# Mutating a nanobody against a bacterial ArsR family transcriptional regulator

The target is a bacterial ArsR family transcriptional regulator: MGRLIMAINDLSPQDFQKLARFFYVFSDPTRLKIITLLLNMEQQSRCVNNIAQQLNISQPSVSQQLRILKEAGLVKVKRDRQFYRYSINDNHVAELIRIGIEHITEQKGVQS

The starting nanobody, numbered sequentially along its chain, is: EVQLVESGGGLVQAGGSLRLSCVASGITSSSYNMAWYRQPPGNERDWVATIFIGEPGYADSVKGRFTVSRDNAKNTLYLQMNSLEPEDTATYYCWDGYYKIWGQGTLVTVSS

In silico complex, binder last:
């Protein structure tokens, strides 16, 4: 039995609502930048201040977006001494972003 | 195998300038997320500057004094450091967010 067919057969109608909400979180450019940056940041640098500085956006805006991502289960947070450090929750999130980036980069890379 | 090699560090008087280079070798595709970090003596490694999808970002402590740039044809990341202060004394490291690797570092010493 194929992996896709087995995964679909395990779903309920309510799971499609969850799946839609999952993809909707990725529809915001700022949230995409934060996720993509977190995938590429050095581990010890993944705090609100550093994210805000790297993206040139306010700390309150970053904090708000990280809260949305955490509530959606896409990022997790750990306390490290005096800092809260964020990371991508699992490989599925990272893979989805990587695939999307590869898709749009392939379109640009046709020139090279 | 991907490797990063920094160069351009040295001893400079306060108010002076240095240009650091980080040459990436063994890459199969251009990285869109490279960064400079620094480790002052006896301290942790701190973020300095990033090129993220072609856009530069800077730590507040270096904004206006440092300029990060990239020459994609040479696979080289640069850090132009102007108006250097003794607090800029550190080992400077290049980091590639796609391959998740560090260079070996180049020492910058700023004398008063």
């Amino acid at each position: 039995m194929g992996r896709l067919i087995m995964a679909i057969n395990d779903l309920s109608p309510q799971d499609f609502q969850k799946l839609a909400r999952f993809f909707y979180v990725f529809s915001d450019p700022t949230r995409l930048k934060i996720i993509t940056l977190l995938l590429n940041m050095e581990q010890q640098s993944r705090c609100v201040n550093n994210i805000a500085q790297q993206l040139n956006i306010s700390q309150p805006s970053v904090s708000q977006q990280l809260r949305i991502l955490k509530e959606a289960g896409l990022v997790k947070v750990k306390r490290d001494r005096q800092f809260y450090r964020y990371s991508i929750n699992d490989n599925h999130v990272a893979e989805l972003i990587r695939i999307g980036i590869e898709h749009i980069t392939e379109q640009k890379g046709v020139q090279s | 195998e991907v490797q990063l090699v920094e160069s351009g560090g040295g001893l400079v008087q306060a108010g002076g300038s240095l240009r650091l280079s980080c040459v990436a070798s063994g890459i199969t595709s251009s990285s869109y997320n490279m960064a400079w970090y620094r480790q002052p003596p006896g301290n942790e490694r701190d973020w300095v500057a990033t090129i993220f999808i072609g856009e530069p970002g800077y730590a507040d402590s270096v904004k206006g004094r440092f300029t990060v740039s990239r020459d994609n044809a040479k696979n080289t990341l640069y850090l132009q450091m102007n108006s250097l202060e003794p607090e800029d004394t550190a080992t400077y490291y290049c980091w590639d967010g796609y391959y998740k690797i560090w260079g070996q570092g180049t020492l910058v010493t700023v004398s008063s």

All structures and binding effects here are computed rather than measured, and they may be mistaken.

Round 1. The mutations are glycine 57 to tyrosine in CDR2 and lysine 100 to threonine in CDR3. The variant's engagement with the target likely fades. In the starting design, our baseline, Gly57 brushes the target's Gln53, Gln54 and Asn56, while Lys100 hydrogen bonds to the backbone of target Leu39. The variant cannot be placed reliably. Tyrosine may be too bulky or threonine too short, but we cannot separate the two.

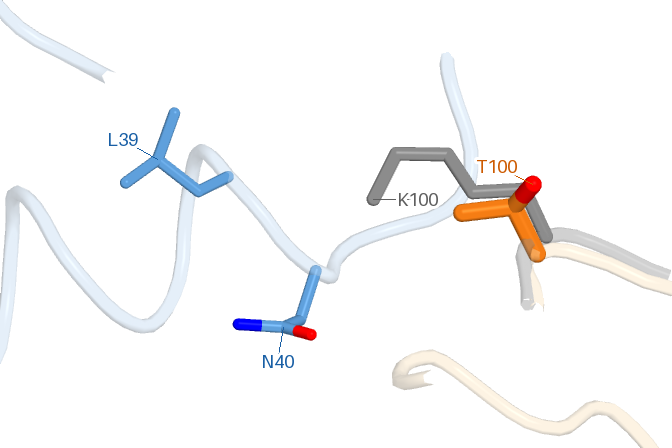
Lysine 100 to threonine near target Leu39 and Asn40, overlaid on the baseline pose, with the old side chain gray, the new one orange and target residues blue. Here and below, any dashes link polar atoms that lie close in one sampled model; some don't hold up in repeat predictions, and the text doesn't count them.

Round 2. Should the binder carry glycine 97 to arginine in CDR3, its affinity is predicted to fall. Gly97 lightly touches the target's helical Leu39 and Asn40, and with arginine no dependable pose emerges. A long, charged side chain may not fit so close to the helix.

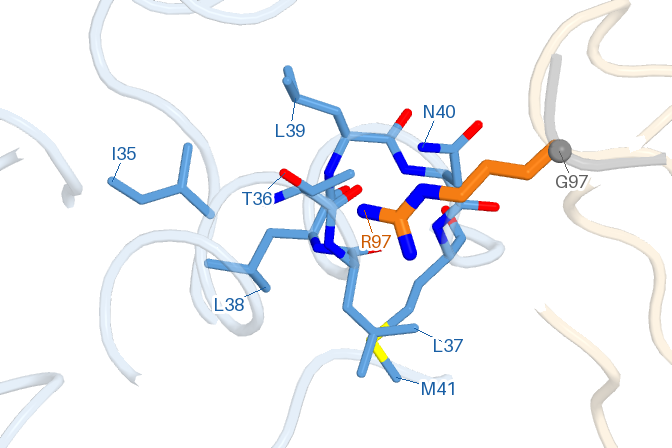
Glycine 97 to arginine, overlaid on the baseline pose, with target residues Ile35 through Met41.

Round 3. The predicted effect of tryptophan 95 to leucine, in CDR3, is negative. Trp95 rests against Met41 and Glu42 in a target loop, whereas the leucine variant has no convincing placement. Leucine is also hydrophobic, so the ring's breadth or its hydrogen-bonding NH probably matters.

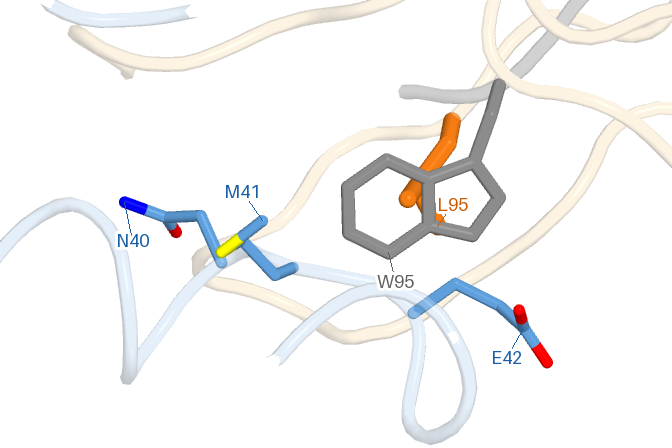
Tryptophan 95 to leucine, with target Asn40, Met41 and Glu42.

Round 4. Carrying threonine 50 to serine and alanine 59 to threonine, both in CDR2, the binder improves in predicted binding. Ser50 keeps the hydrogen bond to target Gln54, though not threonine's packing. Thr59 turns a faint contact with target Gln53 into a hydrogen bond. Elsewhere, binder Tyr37 bonds to the target's Glu42 backbone, and binder Trp47 and Phe52 settle against target Asn50 and Gln54, respectively. Neither mutation can take sole credit, and the pair becomes the baseline.

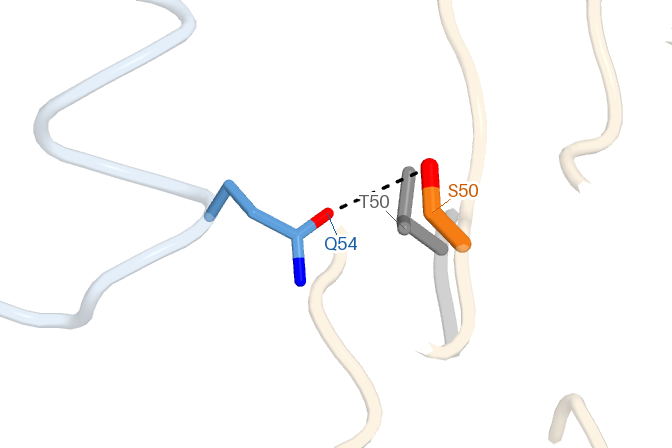
Threonine 50 to serine, with target Gln54.

Round 5. We assess tyrosine 98 to lysine in CDR3, and the binder is predicted to fall far short of the baseline. Tyr98 only grazes target Asn40, yet the lysine variant lacks a reliable pose. So light a contact does not explain so large a loss.

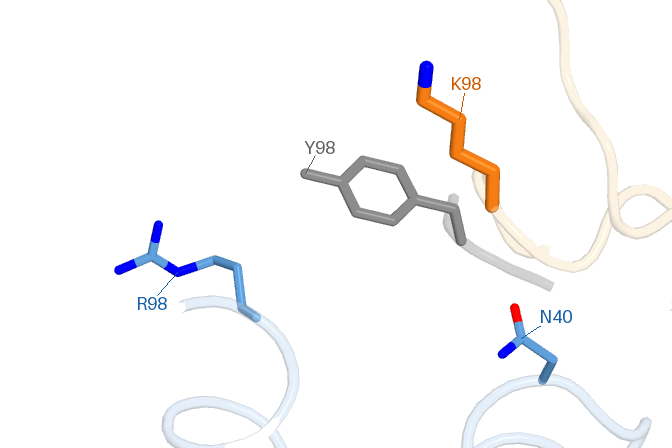
Tyrosine 98 to lysine, with the target's Asn40 and Arg98.

Round 6. The mutations are serine 50 to leucine, threonine 59 to lysine and lysine 100 to tryptophan. Engagement with the target likely fades sharply. The original side chains hydrogen bond to target Gln54, Gln53 and the Leu39 backbone, respectively, and the variant cannot be positioned with confidence. Leucine has no polar group and every replacement is bulkier, so lost bonds and crowding are both plausible.

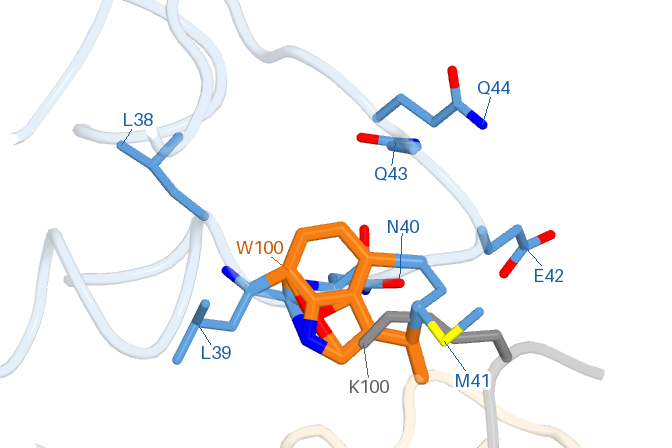
Lysine 100 to tryptophan, with target residues Leu38 through Gln44.

Round 7. Should the binder carry threonine 59 to isoleucine, its affinity is expected to rise. Isoleucine gives up the hydrogen bond to target Gln53 and only skims that residue and target Asn50. Binder Asp60 also loses its bond to Gln53, while binder Asp46 gains one to Asn50, and binder Lys100 approaches the like-charged target Arg46. These mixed changes do not clearly explain the gain, but the hydroxyl at 59 appears dispensable. Ile59 joins the baseline.

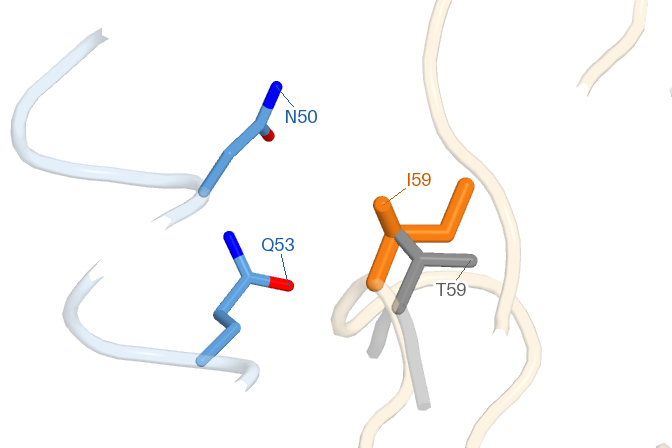
Threonine 59 to isoleucine, with target Asn50 and Gln53.

Round 8. The predicted effect of tyrosine 32 to histidine in CDR1, with isoleucine 51 to phenylalanine in CDR2, is strongly negative. Neither residue at 32 holds a lasting contact with the target, and Phe51 loses isoleucine's light touch on target Gln54. Binder Asp46 no longer bonds to target Asn50, although Lys100 moves away from target Arg46. The larger Phe51 might disturb CDR2, but these contacts explain little.

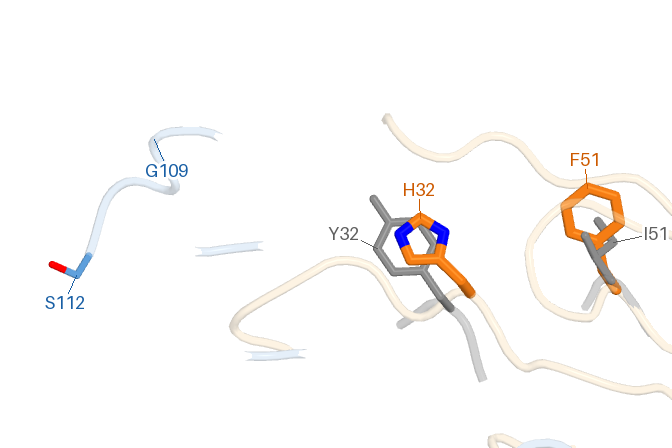
Tyrosine 32 to histidine and isoleucine 51 to phenylalanine, with target Gly109 and Ser112.

Round 9. Carrying glycine 57 to threonine and tryptophan 95 to leucine, the binder is severely impaired in predicted binding. Gly57 lies just against target Gln53 and Gln54. Trp95 now hydrogen bonds to the target's Asn40 backbone as well as covering Met41 and Glu42. The variant has no trustworthy pose. Leucine cannot supply that bond and was unfavorable alone in round 3, so the share due to Thr57 is unknown.

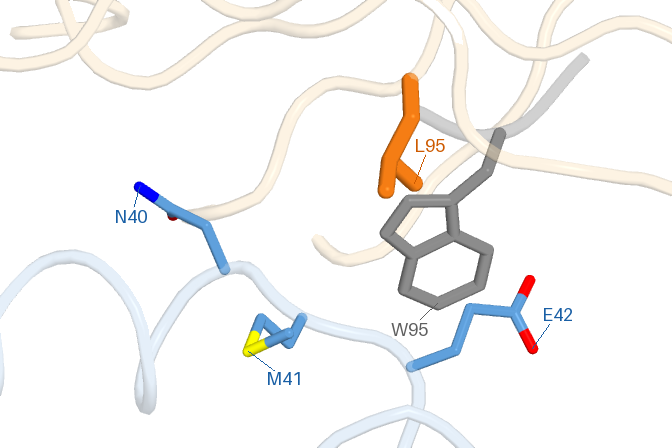
Tryptophan 95 to leucine, with target Asn40, Met41 and Glu42.

Round 10. We assess glycine 57 to glutamate with isoleucine 59 to valine, and the binder is expected to underperform the baseline by a wide margin. Both original residues sit lightly on the target helix bearing Gln53, and the variant's placement is uncertain. Valine only shortens isoleucine, whereas glutamate adds bulk and charge and restricts the backbone. Position 57 is thus the likelier cause, though it is not isolated.

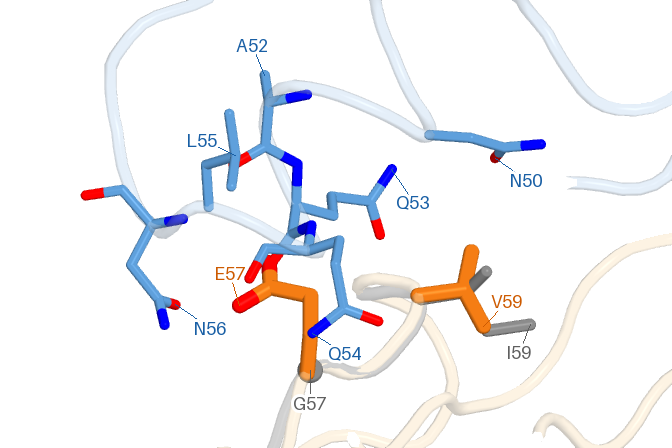
Glycine 57 to glutamate and isoleucine 59 to valine, overlaid on the baseline pose, with target Asn50 and Ala52 through Asn56.

Round 11. The mutations are tyrosine 32 to phenylalanine and, in CDR2, phenylalanine 52 to aspartate. Engagement likely fades greatly. Tyr32 has no persistent contact, but Phe52 nestles among the target's helical Lys33, Thr36, Leu37, Gln54 and Leu55. No dependable pose remains. A small, charged aspartate is a poor match for those leucines and probably accounts for much of the loss.

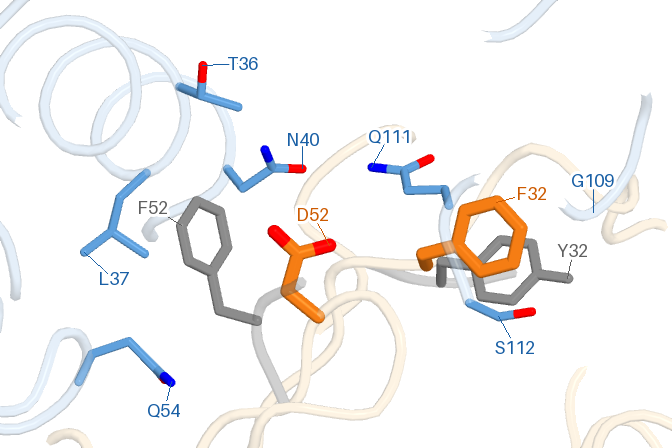
Phenylalanine 52 to aspartate and tyrosine 32 to phenylalanine, overlaid on the baseline pose, with target residues including Thr36, Leu37, Asn40 and Gln54.

Round 12. Should the present baseline take tyrosine 98 to lysine, its affinity is predicted to fall steeply. Lysine grazes target Asn40 just as tyrosine does. Farther off, the bond from binder Asp46 to target Asn50 disappears, as does the closeness of binder Lys100 to target Arg46. The local contacts again offer no explanation.

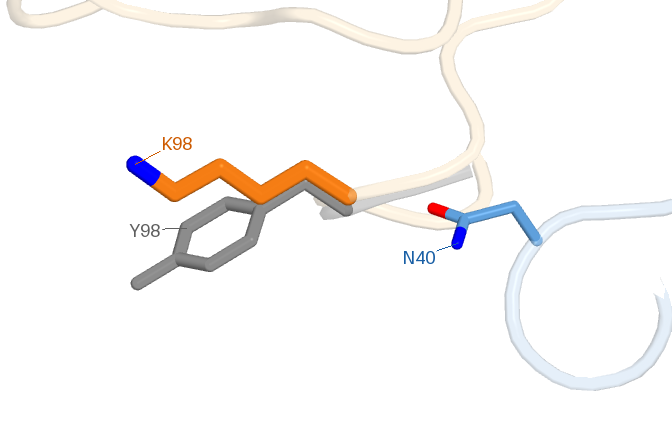
Tyrosine 98 to lysine, with target Asn40.

Round 13. We combine asparagine 33 to leucine in CDR1, serine 50 to threonine, and tyrosine 99 to asparagine in CDR3. The predicted effect on binding is positive. Asn33 lay against target Asn40, and Leu33 also reaches the hydrophobic Leu37 and Met41. Thr50 keeps the bond to target Gln54 and restores packing there, while position 99 stays off the target. Binder Tyr32 now meets target Ile101, Tyr37 shifts its packing from target Ser45 to Met41, and Trp47 takes up Ser45. Binder Asp46 loses its bond to target Asn50, and Phe52 its packing against Gln54. Better nonpolar contact plausibly helps, but no mutation is isolated. All three enter the baseline.

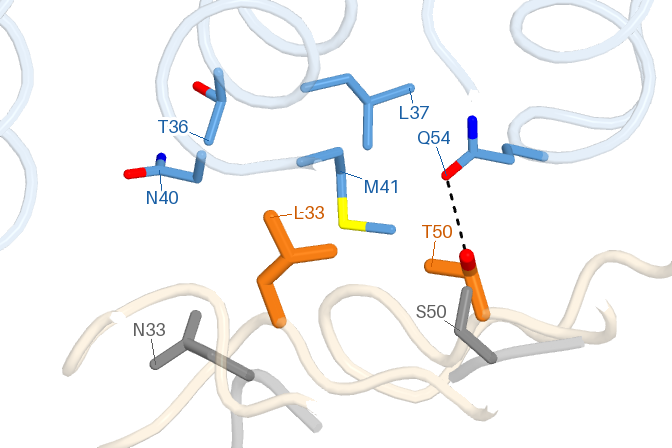
Asparagine 33 to leucine and serine 50 to threonine, with target Thr36, Leu37, Asn40, Met41 and Gln54.

Round 14. Carrying tyrosine 32 to phenylalanine, isoleucine 59 to arginine and tyrosine 98 to serine, the binder is impaired in predicted binding. Phe32 keeps target Thr36 but trades Ile101 for Asn40. Arg59, like isoleucine, only brushes target Gln53, and position 98 stays clear of the target. Binder Asp60 gains contact with Gln53 and Tyr37 with target Ser45. However, Leu33 loses target Leu37, Tyr37 loses target Met41, and Pro56 loses its backbone bond to target Asn56. Reduced hydrophobic contact may contribute.

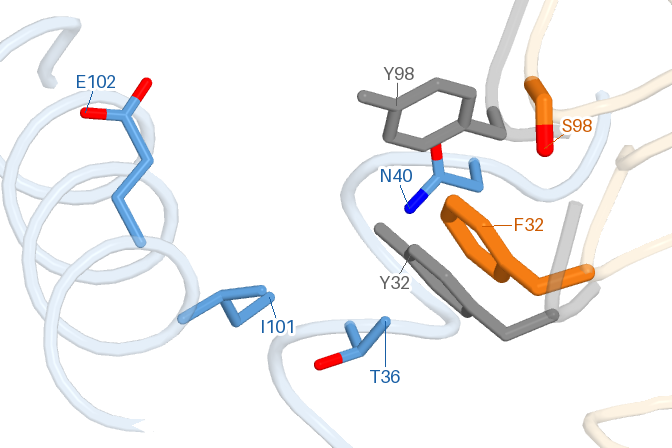
Tyrosine 32 to phenylalanine and tyrosine 98 to serine, with target Thr36, Asn40, Ile101 and Glu102.

Round 15. We assess serine 30 to glycine in CDR1, and the binder is predicted to perform about like the baseline. Neither residue makes a lasting target contact, which fits the outcome. We keep Ser30.

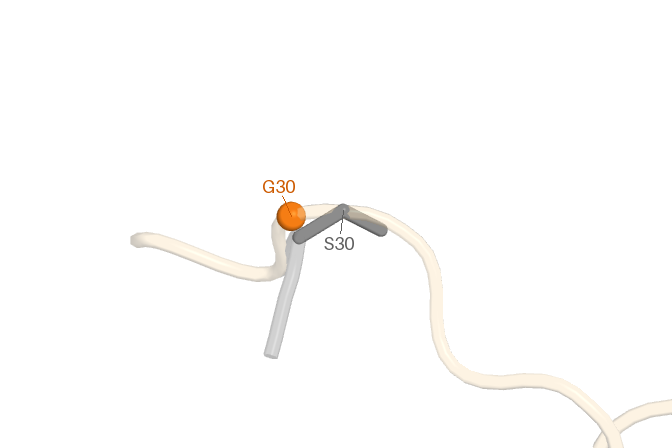
Serine 30 to glycine, with no target residue near enough to show.

Round 16. The mutations are tyrosine 32 to phenylalanine, glycine 57 to glutamine and tyrosine 98 to histidine. Engagement likely fades markedly. In the baseline, Tyr32 leans on target Thr36 and Ile101, Gly57 skims target Gln53, Gln54 and Asn56, and Tyr98 has no stable contact. The variant cannot be placed reliably. Crowding at 57 would fit earlier rounds, but the other mutations may contribute.

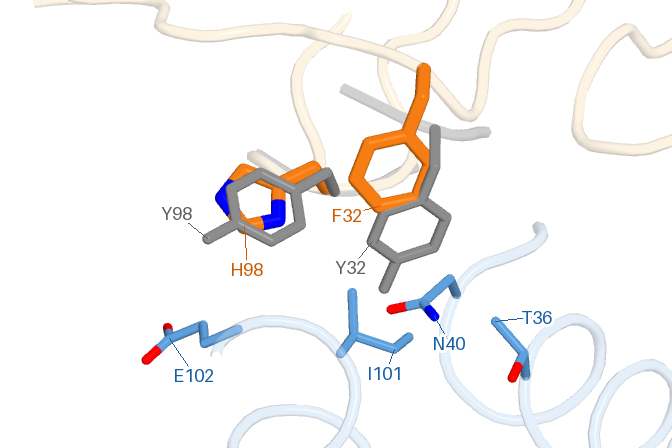
Tyrosine 32 to phenylalanine and tyrosine 98 to histidine, overlaid on the baseline pose, with target Thr36, Asn40, Ile101 and Glu102.

Round 17. Should the binder carry tyrosine 58 to phenylalanine in CDR2, its affinity is expected to hold about steady. Either ring makes only glancing contact with target Gln53, so the hydroxyl seems to add little. The baseline stays.

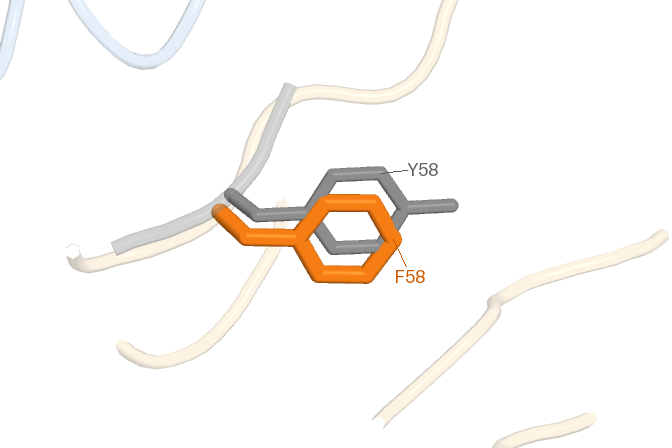
Tyrosine 58 to phenylalanine, with no target residue near enough to show.

Round 18. The predicted effect of isoleucine 59 to alanine with tyrosine 98 to lysine is roughly neutral. Ala59 still brushes target Gln53, and Lys98 just reaches target Asn40. Binder Asp60 gains packing and a backbone bond with Gln53, and Tyr37 takes over target Ser45 from Trp47, while the contacts of Leu33 with target Leu37 and Tyr37 with target Met41 lapse. Gains may offset losses. Compared with rounds 5 and 12, the cost of Lys98 appears to depend on the surrounding sequence. The baseline stays.

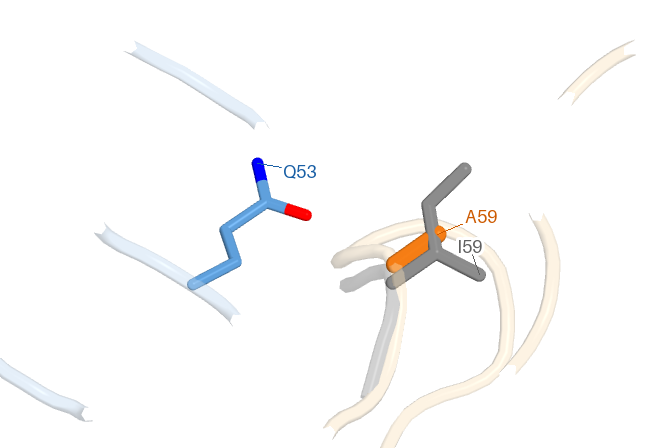
Isoleucine 59 to alanine, with target Gln53.

The best design comes from round 13: EVQLVESGGGLVQAGGSLRLSCVASGITSSSYLMAWYRQPPGNERDWVATIFIGEPGYIDSVKGRFTVSRDNAKNTLYLQMNSLEPEDTATYYCWDGYNKIWGQGTLVTVSS

It differs from the start by asparagine 33 to leucine, alanine 59 to isoleucine and tyrosine 99 to asparagine. Its predicted binding is far better, and its modelled interface is moderately confident.

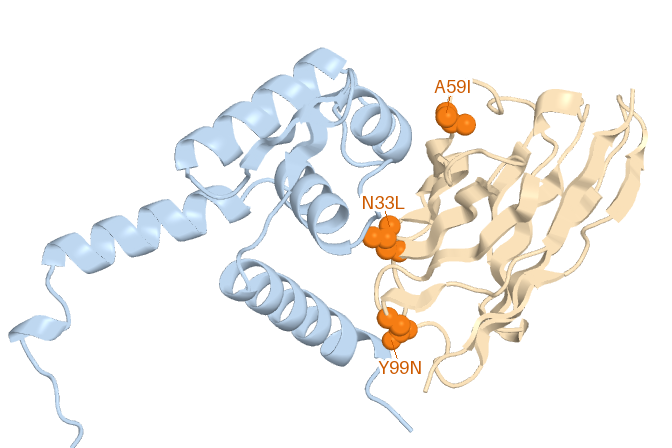
The final complex, with the target pale blue, the binder pale orange and side chains that differ from the start as orange spheres.

For this target, the predictions favor nonpolar and aromatic side chains over the surface formed by its Thr36, Leu37, Met41 and Leu55. The binder supplies Phe52, Leu33 and Ala35 there, with Tyr32 extending to target Ile101. The target's Met41 to Ser45 loop suits broad rings, namely Trp95 and the framework's Tyr37, Trp47 and Trp102. Hydrogen bonds complete the fit: a small hydroxyl side chain at binder position 50 to target Gln54, Asp60 to Gln53, Tyr37 to Ser45, and Trp95 and Lys100 to the backbone of Asn40 and Leu39. Isoleucine is favored over threonine at 59, although alanine is tolerated alongside Lys98.

The predictions argue against leucine at binder position 95 and arginine at 97. They also discourage a charge at 52 and replacing Gly57, Tyr32 or Lys100, though those mutations appear only in combinations. Lysine at 98 is risky and depends on context, whereas the conservative changes at 30 and 58 make little predicted difference.